# Reshaping a minibinder for a coelacanth TIFA inhibitor

The starting design is a 65-residue minibinder that lays a short strand and two of its three helices against the TIFA inhibitor of Latimeria chalumnae.

Target sequence: MEEQVSVLNISLHHPEQERNGVFSEVPAQLQQDLSPIVFGRGADCTVRLQHQQVSRRHLQLEPYLEKGDLHLRFSLKNLSRKSSMTVNGTQLWYLHQVPLSGATRVLLEPGIHMLINLEPGISSKELTCRFHLSQSPLITWLKPEESKD

Starting binder: QSEIFVYTEEEEALEEILQRIRRAARNNPELKKAFLEILKILRKIFENSRAMQMKLEFLYKLVAQ

Structure prediction before any mutation:
Amino acid sequence: MEEQVSVLNISLHHPEQERNGVFSEVPAQLQQDLSPIVFGRGADCTVRLQHQQVSRRHLQLEPYLEKGDLHLRFSLKNLSRKSSMTVNGTQLWYLHQVPLSGATRVLLEPGIHMLINLEPGISSKELTCRFHLSQSPLITWLKPEESKD
Amino acid sequence: QSEIFVYTEEEEALEEILQRIRRAARNNPELKKAFLEILKILRKIFENSRAMQMKLEFLYKLVAQ
């Protein structure tokens, strides 16, 4: 039997996504080795986000393995010098990295919402990302006071 | 509850280079062997950085298998 592949299900939303094309270069799915998944405006990023306020390299998701664990875990690192982001309500500053929890909500400038759900796998060879463009904000994890307009 | 790791710019740049080397070594046994030795040395150099220790250990496992 083949080893179970880790799957990152990533939902993306921007209030103006129909007009600004910020997700026009986001694939429906990608499969790669266990290299970091880099999001940014730059052409060399794994996932390109087409917005001038997005840094050339803005954030990355990368796998790691805790001692004694069979299933890969993932962490998120902020690569943007000029902006912070919020991960499940906690500020994440430049070159800070935090492990993903179950369902992980990320709020980026410029108004990008990202919801990450990991299906843990054991494969040391590959991972899969599945991307979904949401028509509405992914707010089930926002604090009540932060979710007001 | 979630632990935050902090990296220097030099550590981030090094990680980027190490990932590039890892991919180049994938089908090159001699380069793979040299890379594993480099990773051992880097783990000693960064012995006081828990963030780098975790990253270097993971890279070592990926290359060694």
């Amino acid at each position: 039997m083949e080893e179970q592949v880790s799957v990152l299900n990533i939902s993306l939303h921007h209030p103006e996504q129909e007009r600004n094309g910020v997700f026009s270069e986001v694939p429906a799915q990608l499969q790669q080795d266990l290299s970091p998944i880099v999001f940014g405006r730059g052409a060399d990023c794994t996932v390109r986000l087409q917005h001038q306020q997005v840094s050339r390299r803005h954030l990355q998701l990368e796998p790691y393995l805790e001692k004694g664990d069979l299933h890969l875990r993932f962490s998120l690192k902020n690569l943007s010098r000029k902006s912070s982001m919020t991960v499940n309500g906690t500020q994440l500053w430049y070159l800070h990295q935090v492990p993903l929890s179950g369902a992980t909500r990320v709020l980026l400038e410029p108004g990008i919402h990202m919801l990450i759900n990991l299906e843990p796998g054991i494969s040391s060879k590959e991972l899969t990302c599945r991307f979904h463009l949401s028509q509405s904000p992914l707010i089930t994890w926002l604090k009540p006071e932060e979710s007001k307009d | 509850q979630s632990e935050i790791f902090v990296y220097t710019e030099e550590e981030e740049a090094l990680e980027e280079i190490l990932q590039r080397i890892r991919r180049a070594a994938r089908n090159n046994p001699e380069l793979k062997k040299a890379f594993l030795e480099i990773l051992k040395i880097l783990r000693k150099i960064f012995e006081n950085s828990r963030a780098m220790q975790m990253k270097l250990e993971f890279l070592y496992k990926l290359v060694a298998q």

The binder's strand pairs with a target strand, Phe5 and Tyr7 making backbone hydrogen bonds to target Gln97 and Leu95. Along the binder's first helix, Glu9, Glu12, Glu15 and Glu16 meet a positive target patch of Arg57, Lys77 and Arg81. From its third helix, Phe58 nestles against target Pro63, Tyr64, Leu65 and Leu72.

All structures here are predicted, and every binding verdict is computed from them rather than measured. Each mutant is compared with the baseline, the best design so far.

## Ser2Thr, Tyr7Arg, Glu12Met, Glu16Ser

Problem: Are these substitutions expected to enhance or reduce affinity?

Solution: They are expected to reduce it sharply. No reliable complex emerges. The binder gives up the acids that paired with target Lys77 and Arg57 and puts arginine where tyrosine touched Lys77, so a charge mismatch is plausible.

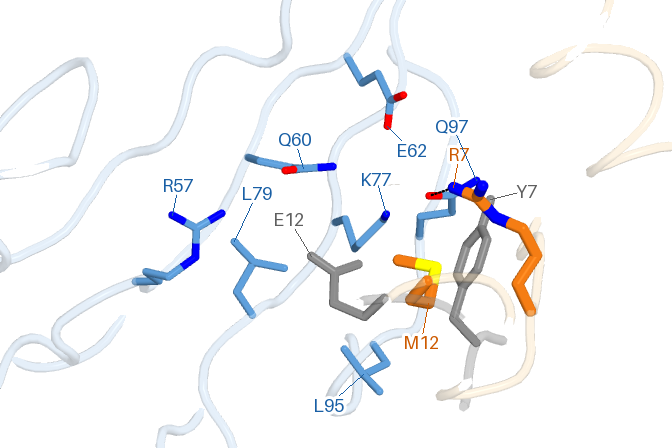
Tyr7Arg and Glu12Met near target Lys77 and Leu95, with old side chains gray, new ones orange and target residues blue. Here and below, any dashes link polar atoms that lie close in one sampled model; the text follows the consensus of the predictions, so the two can differ.

## Glu3Gln, Ile4Thr, Glu12Ser, Arg22Leu

Problem: Does this set help predicted binding, hurt it, or do neither?

Solution: It hurts. Binder Ser12 offers target Lys77 a hydrogen bond in place of a salt bridge, and Leu22 cannot keep arginine's hydrogen bond to target Ser35. Either loss may contribute.

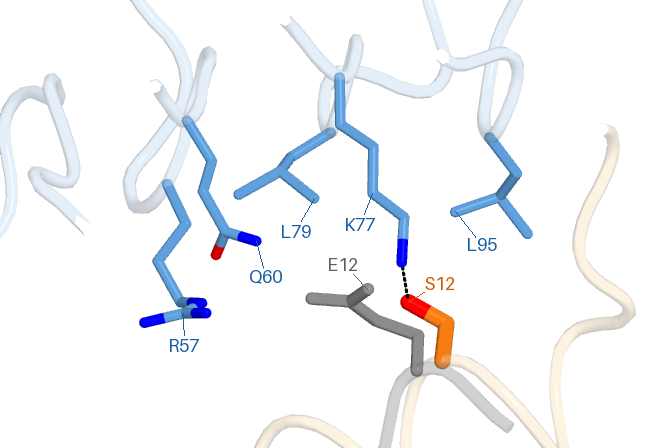
Glu12Ser beside target Lys77 and Leu95.

## Tyr7Trp, Gln19Asp, Arg22Phe, Lys55Arg

Problem: In the model, do these substitutions tighten or loosen the complex?

Solution: They tighten it, and all four enter the baseline. Binder Trp7 keeps tyrosine's hydrogen bonds while presenting a broader ring to target Lys77 and Gln97. Binder Arg55 trades a salt bridge with target Glu62 for packing against Pro36 and Glu62 and a hydrogen bond to the Pro63 backbone. It also avoids lysine's close approach to the like charge of target Lys77.

Binder Asp19 still rests on target Pro36, while Phe22 loses the hydrogen bond to target Ser35. Positions 7 and 55 offer plausible explanations, though neither is tested alone.

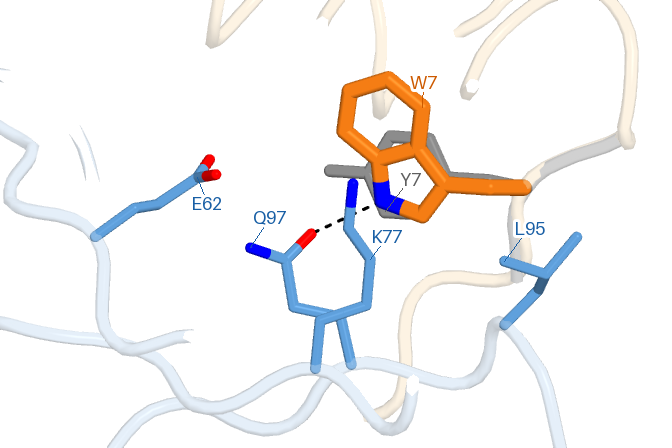
Tyr7Trp beside target Lys77, Leu95 and Gln97.

## Ile4Met, Glu9Lys, Glu15Met, Phe22Leu

Problem: Should we expect higher or lower affinity from this mutant?

Solution: Much lower affinity is expected. The model cannot place the binder with confidence. Binder Glu9 and Glu15 had paired with target Arg81 and Lys77, so reversing one charge and erasing the other probably undermines that attraction.

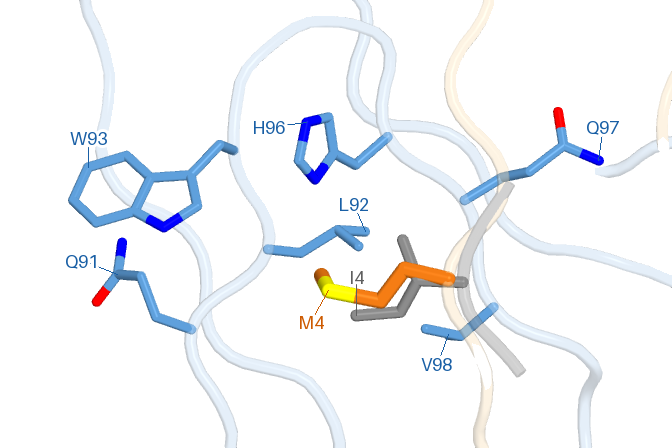
Ile4Met near target His96 and Val98.

## Glu3Lys, Val6Glu, Glu16Gln, Arg43Met

Problem: How does this combination rate: helpful, harmful or neutral?

Solution: Roughly neutral in the prediction, so the baseline stays. Binder Glu6 rests on target His96 as valine did, and position 43 makes no lasting contact. Binder Gln16 still touches target Arg57 without the salt bridge, suggesting that this charge pair is dispensable.

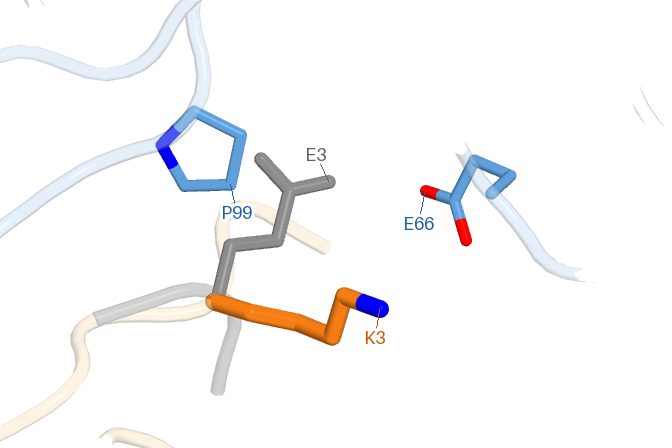
Glu3Lys near target Glu66 and Pro99.

## Phe5Thr, Trp7Ala, Glu12Trp, Gln65Leu

Problem: Does the modelled complex tighten or loosen with these changes?

Solution: It loosens greatly. The strand's backbone hydrogen bonds survive, but binder Ala7 has no ring to lay against target Lys77 and Gln97, and Trp12 forfeits salt bridges to target Arg57 and Lys77. Backbone pairing alone seems insufficient.

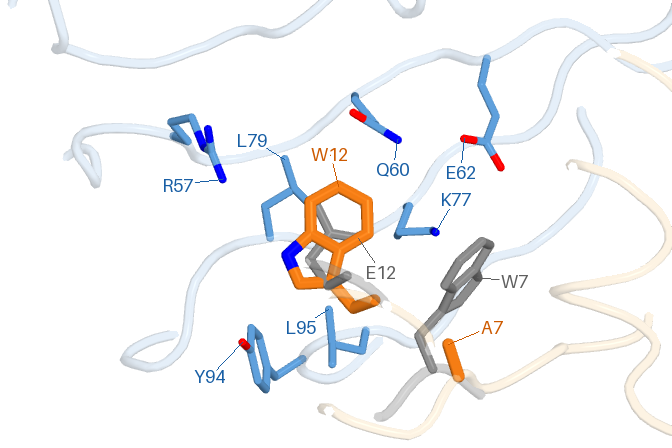
Glu12Trp and Trp7Ala around target Arg57, Lys77 and Leu95.

## Ile4Gly, Glu9Asp, Glu15Gly, Phe22Leu

Problem: Is this set expected to be affinity-enhancing or affinity-reducing?

Solution: Expected to be reducing. Binder Asp9 preserves the salt bridge to target Arg81 but packs less against Tyr94 and Leu95. The glycines, lacking side chains, give up Ile4's contact with target His96 and Glu15's bonds to target Gln60 and Lys77. The sparser interface probably accounts for the decline.

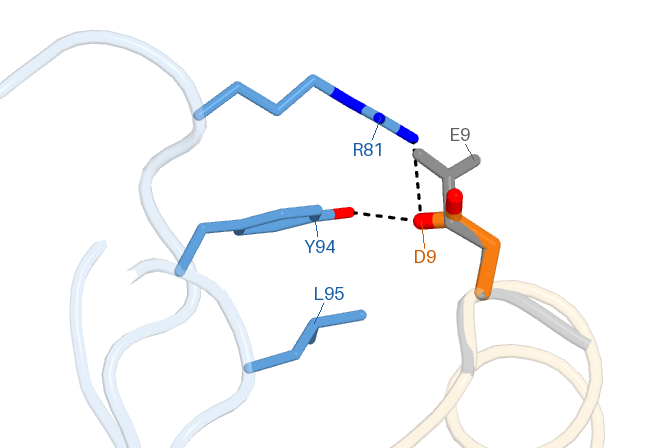
Glu9Asp beside target Arg81, Tyr94 and Leu95.

## Glu3Lys, Val6Leu, Glu12Arg, Phe58Tyr

Problem: Do these substitutions help, hurt or leave predicted binding unchanged?

Solution: They hurt badly, and no dependable binding arrangement is found. Binder Arg12 would face the like charges of target Arg57 and Lys77, while Tyr58 would bring a hydroxyl into a largely nonpolar patch. Either could be disruptive.

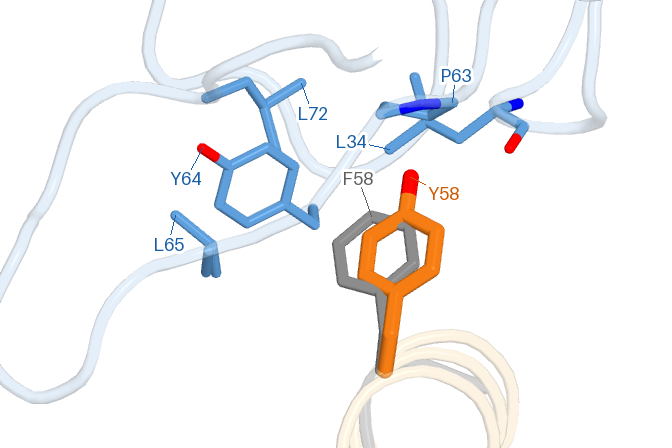
Phe58Tyr, overlaid on the baseline pose, among target Leu34, Tyr64 and Leu72.

## Trp7Tyr, Glu12Leu, Arg55Leu, Phe58Leu

Problem: Is the computed complex tighter or looser for this mutant?

Solution: Far looser, with the binder's placement uncertain. Leucine can reproduce neither binder Glu12's salt bridges nor Arg55's hydrogen bond to target Pro63, and it offers less surface than Phe58. Both contacting helices probably suffer.

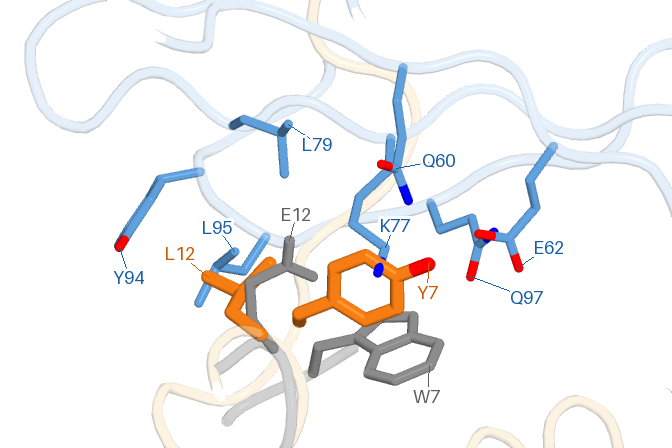
Trp7Tyr and Glu12Leu, overlaid on the baseline pose, near target Lys77 and Leu95.

## Glu3Asp, Trp7Tyr, Glu9Met, Arg26Ile

Problem: Is affinity expected to rise or fall here?

Solution: It is expected to fall steeply. Binder Tyr7 keeps tryptophan's partners, but Met9 loses the salt bridge to target Arg81, and Ile26 loses the one to target Asp33. Removing charge pairs at both ends of the first helix may leave it poorly anchored.

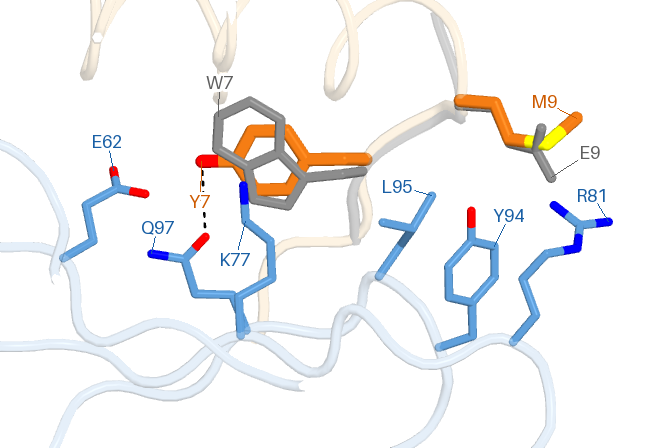
Trp7Tyr and Glu9Met near target Lys77, Arg81 and Gln97.

## Trp7Tyr, Glu15Ser, Glu16Gln, Asp19Asn

Problem: Would the prediction rate this set helpful, harmful or neutral?

Solution: Very harmful. Binder positions 15 and 16 lose their salt bridges to target Lys77 and Arg57, and the unchanged Glu12 also loses its bridge to Arg57. Binder Tyr7 lets go of target Gln97. Since Glu16Gln was tolerated earlier, the other changes or the cumulative loss of negative charge look more responsible.

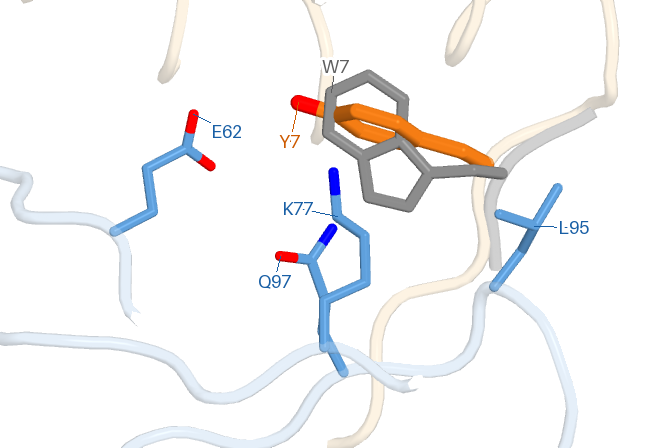
Trp7Tyr beside target Lys77, Leu95 and Gln97.

## Val6Phe, Phe22Leu, Arg23Asn, Arg26Val

Problem: In the model, does this combination tighten or loosen the binder's hold?

Solution: It loosens it severely. Binder Phe6 still lies against target His96, but positions 22, 23 and 26 all disengage from the target loop bearing Asp33 and Ser35. The shorter, uncharged replacements for arginine probably lack the reach and attraction this loop needs.

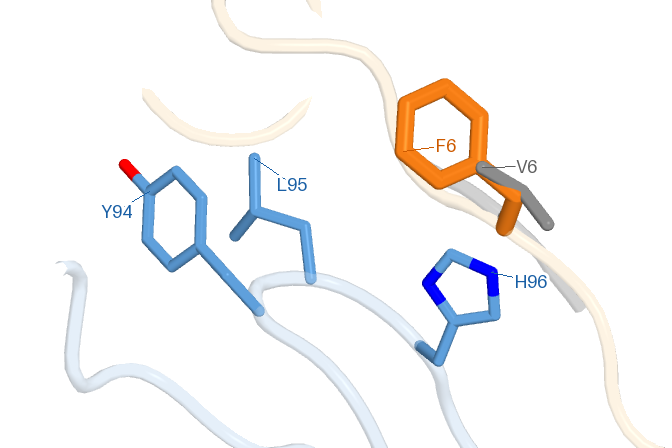
Val6Phe beside target Tyr94, Leu95 and His96.

## Phe5Trp, Glu9Gln, Asp19Glu, Arg55Trp

Problem: Are these changes expected to strengthen or weaken binding?

Solution: They are expected to weaken it greatly. With no trustworthy pose, only the old contacts offer clues: binder Gln9 cannot form a salt bridge with target Arg81, and bulky Trp55 may fit poorly where arginine reached the backbone of target Pro63.

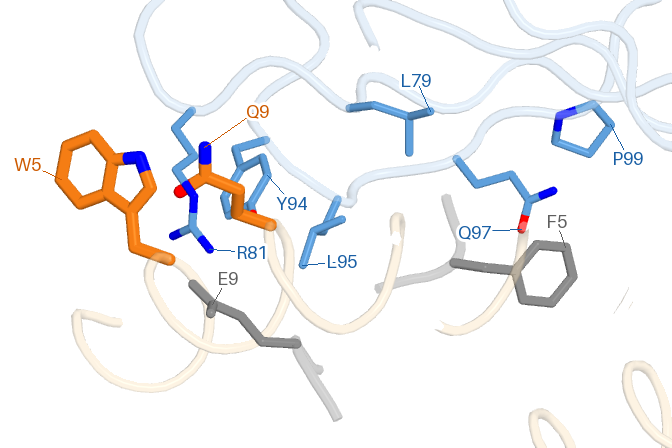
Phe5Trp and Glu9Gln, overlaid on the baseline pose, near target Arg81, Gln97 and Pro99.

## Arg26Lys, Arg55Met, Phe58Leu, Leu62Phe

Problem: For predicted binding, is this set a help, a hindrance or neither?

Solution: A major hindrance, leaving no convincing docked structure. Binder Phe58 and Leu62 had both leaned on target Leu34, and swapping their shapes may spoil the fit even though both stay hydrophobic. Binder Met55 also lacks arginine's hydrogen-bonding tip.

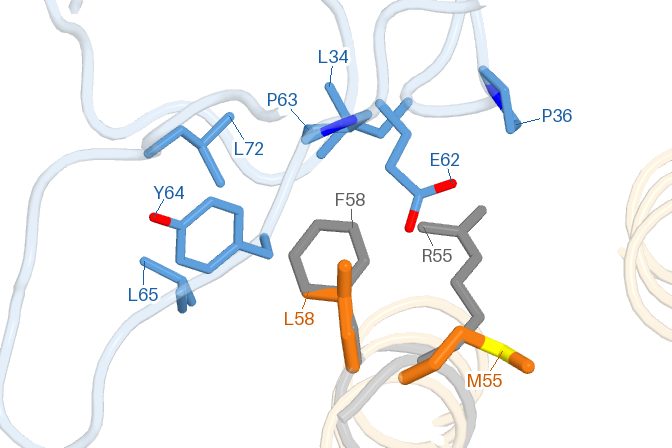
Phe58Leu and Arg55Met, overlaid on the baseline pose, near target Leu34, Glu62 and Pro63.

## Glu3Lys, Glu12Met, Glu15Phe, Glu16Lys

Problem: Do these substitutions tighten or loosen the modelled complex?

Solution: They loosen it. Binder Met12 and Phe15 both find target surface to lean on but lose their salt bridges, and Lys16 puts a positive charge beside target Arg57. Nonpolar contact apparently does not make up for matching charges here.

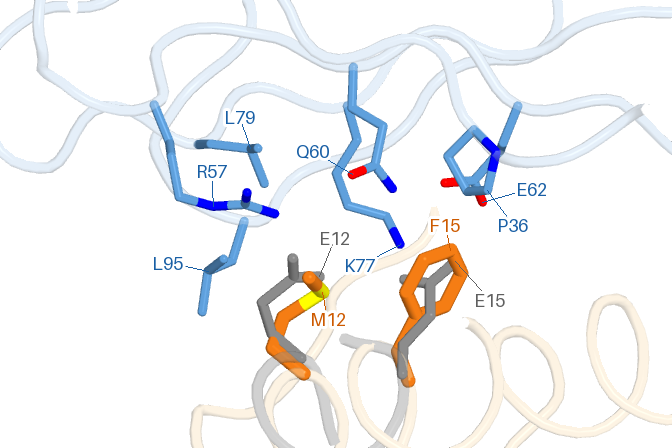
Glu15Phe and Glu12Met near target Pro36, Gln60 and Lys77.

## Ser2Pro, Glu16Gln, Ala34Glu, Leu62Ile

Problem: Is this combination expected to enhance or reduce affinity?

Solution: It is expected to enhance it, and all four substitutions are kept. Binder Pro2 gains a nonpolar contact with target Val98, while Ile62 retains leucine's partners, target Leu34 and Ser124. Binder Gln16 touches target Arg57 without a salt bridge, and binder Glu34 stays off the interface.

Elsewhere, binder Phe22 settles against target Leu34, and Arg26 exchanges its salt bridge for hydrogen bonds to the backbone of target Asp33 and Ser124. These new contacts may explain the gain, but no single substitution can be credited.

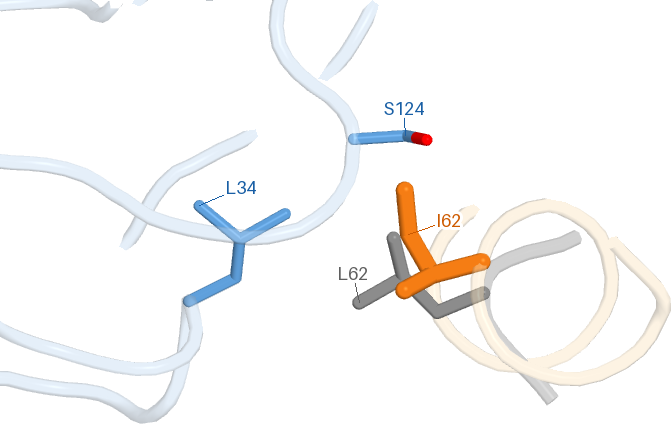
Leu62Ile beside target Leu34 and Ser124.

## What this target wants from a binder

The best design carries Tyr7Trp, Gln19Asp, Arg22Phe and Lys55Arg, followed by Ser2Pro, Glu16Gln, Ala34Glu and Leu62Ile. It is predicted to bind far better than the start, with a confidently modelled interface.

Final binder: QPEIFVWTEEEEALEQILDRIFRAARNNPELKKEFLEILKILRKIFENSRAMQMRLEFLYKIVAQ

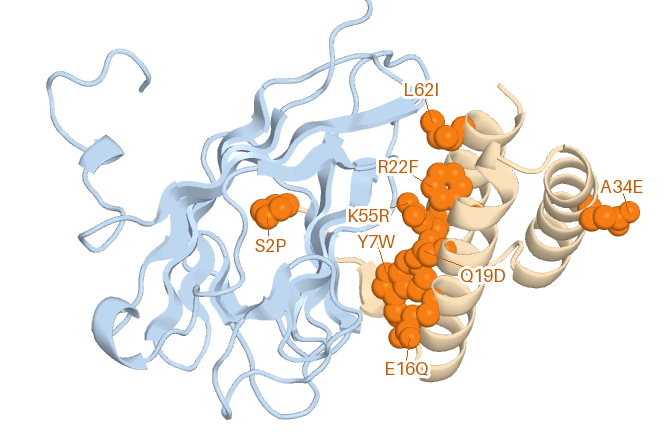
The whole final complex, with the target pale blue, the binder pale orange and side chains that differ from the start as orange spheres.

Because substitutions come in groups, lessons about single positions are inferences. The predictions favor a binder strand paired with target Leu95 and Gln97, carrying a large aromatic side chain at position 7. They also favor glutamates at binder positions 9, 12 and 15, facing target Arg81, Arg57 and Lys77. Every mutant replacing one of these fares worse, whereas position 16 accepts neutral glutamine.

Further along the binder, the predictions favor arginines at 26 and 55 that reach the target backbone, phenylalanine at 58 against the nonpolar patch, and leucine or isoleucine at 62. They argue against placing positive charges opposite the target's basic patch, trading the key glutamates or arginines for hydrophobic residues, and shrinking the rings at 7 and 58.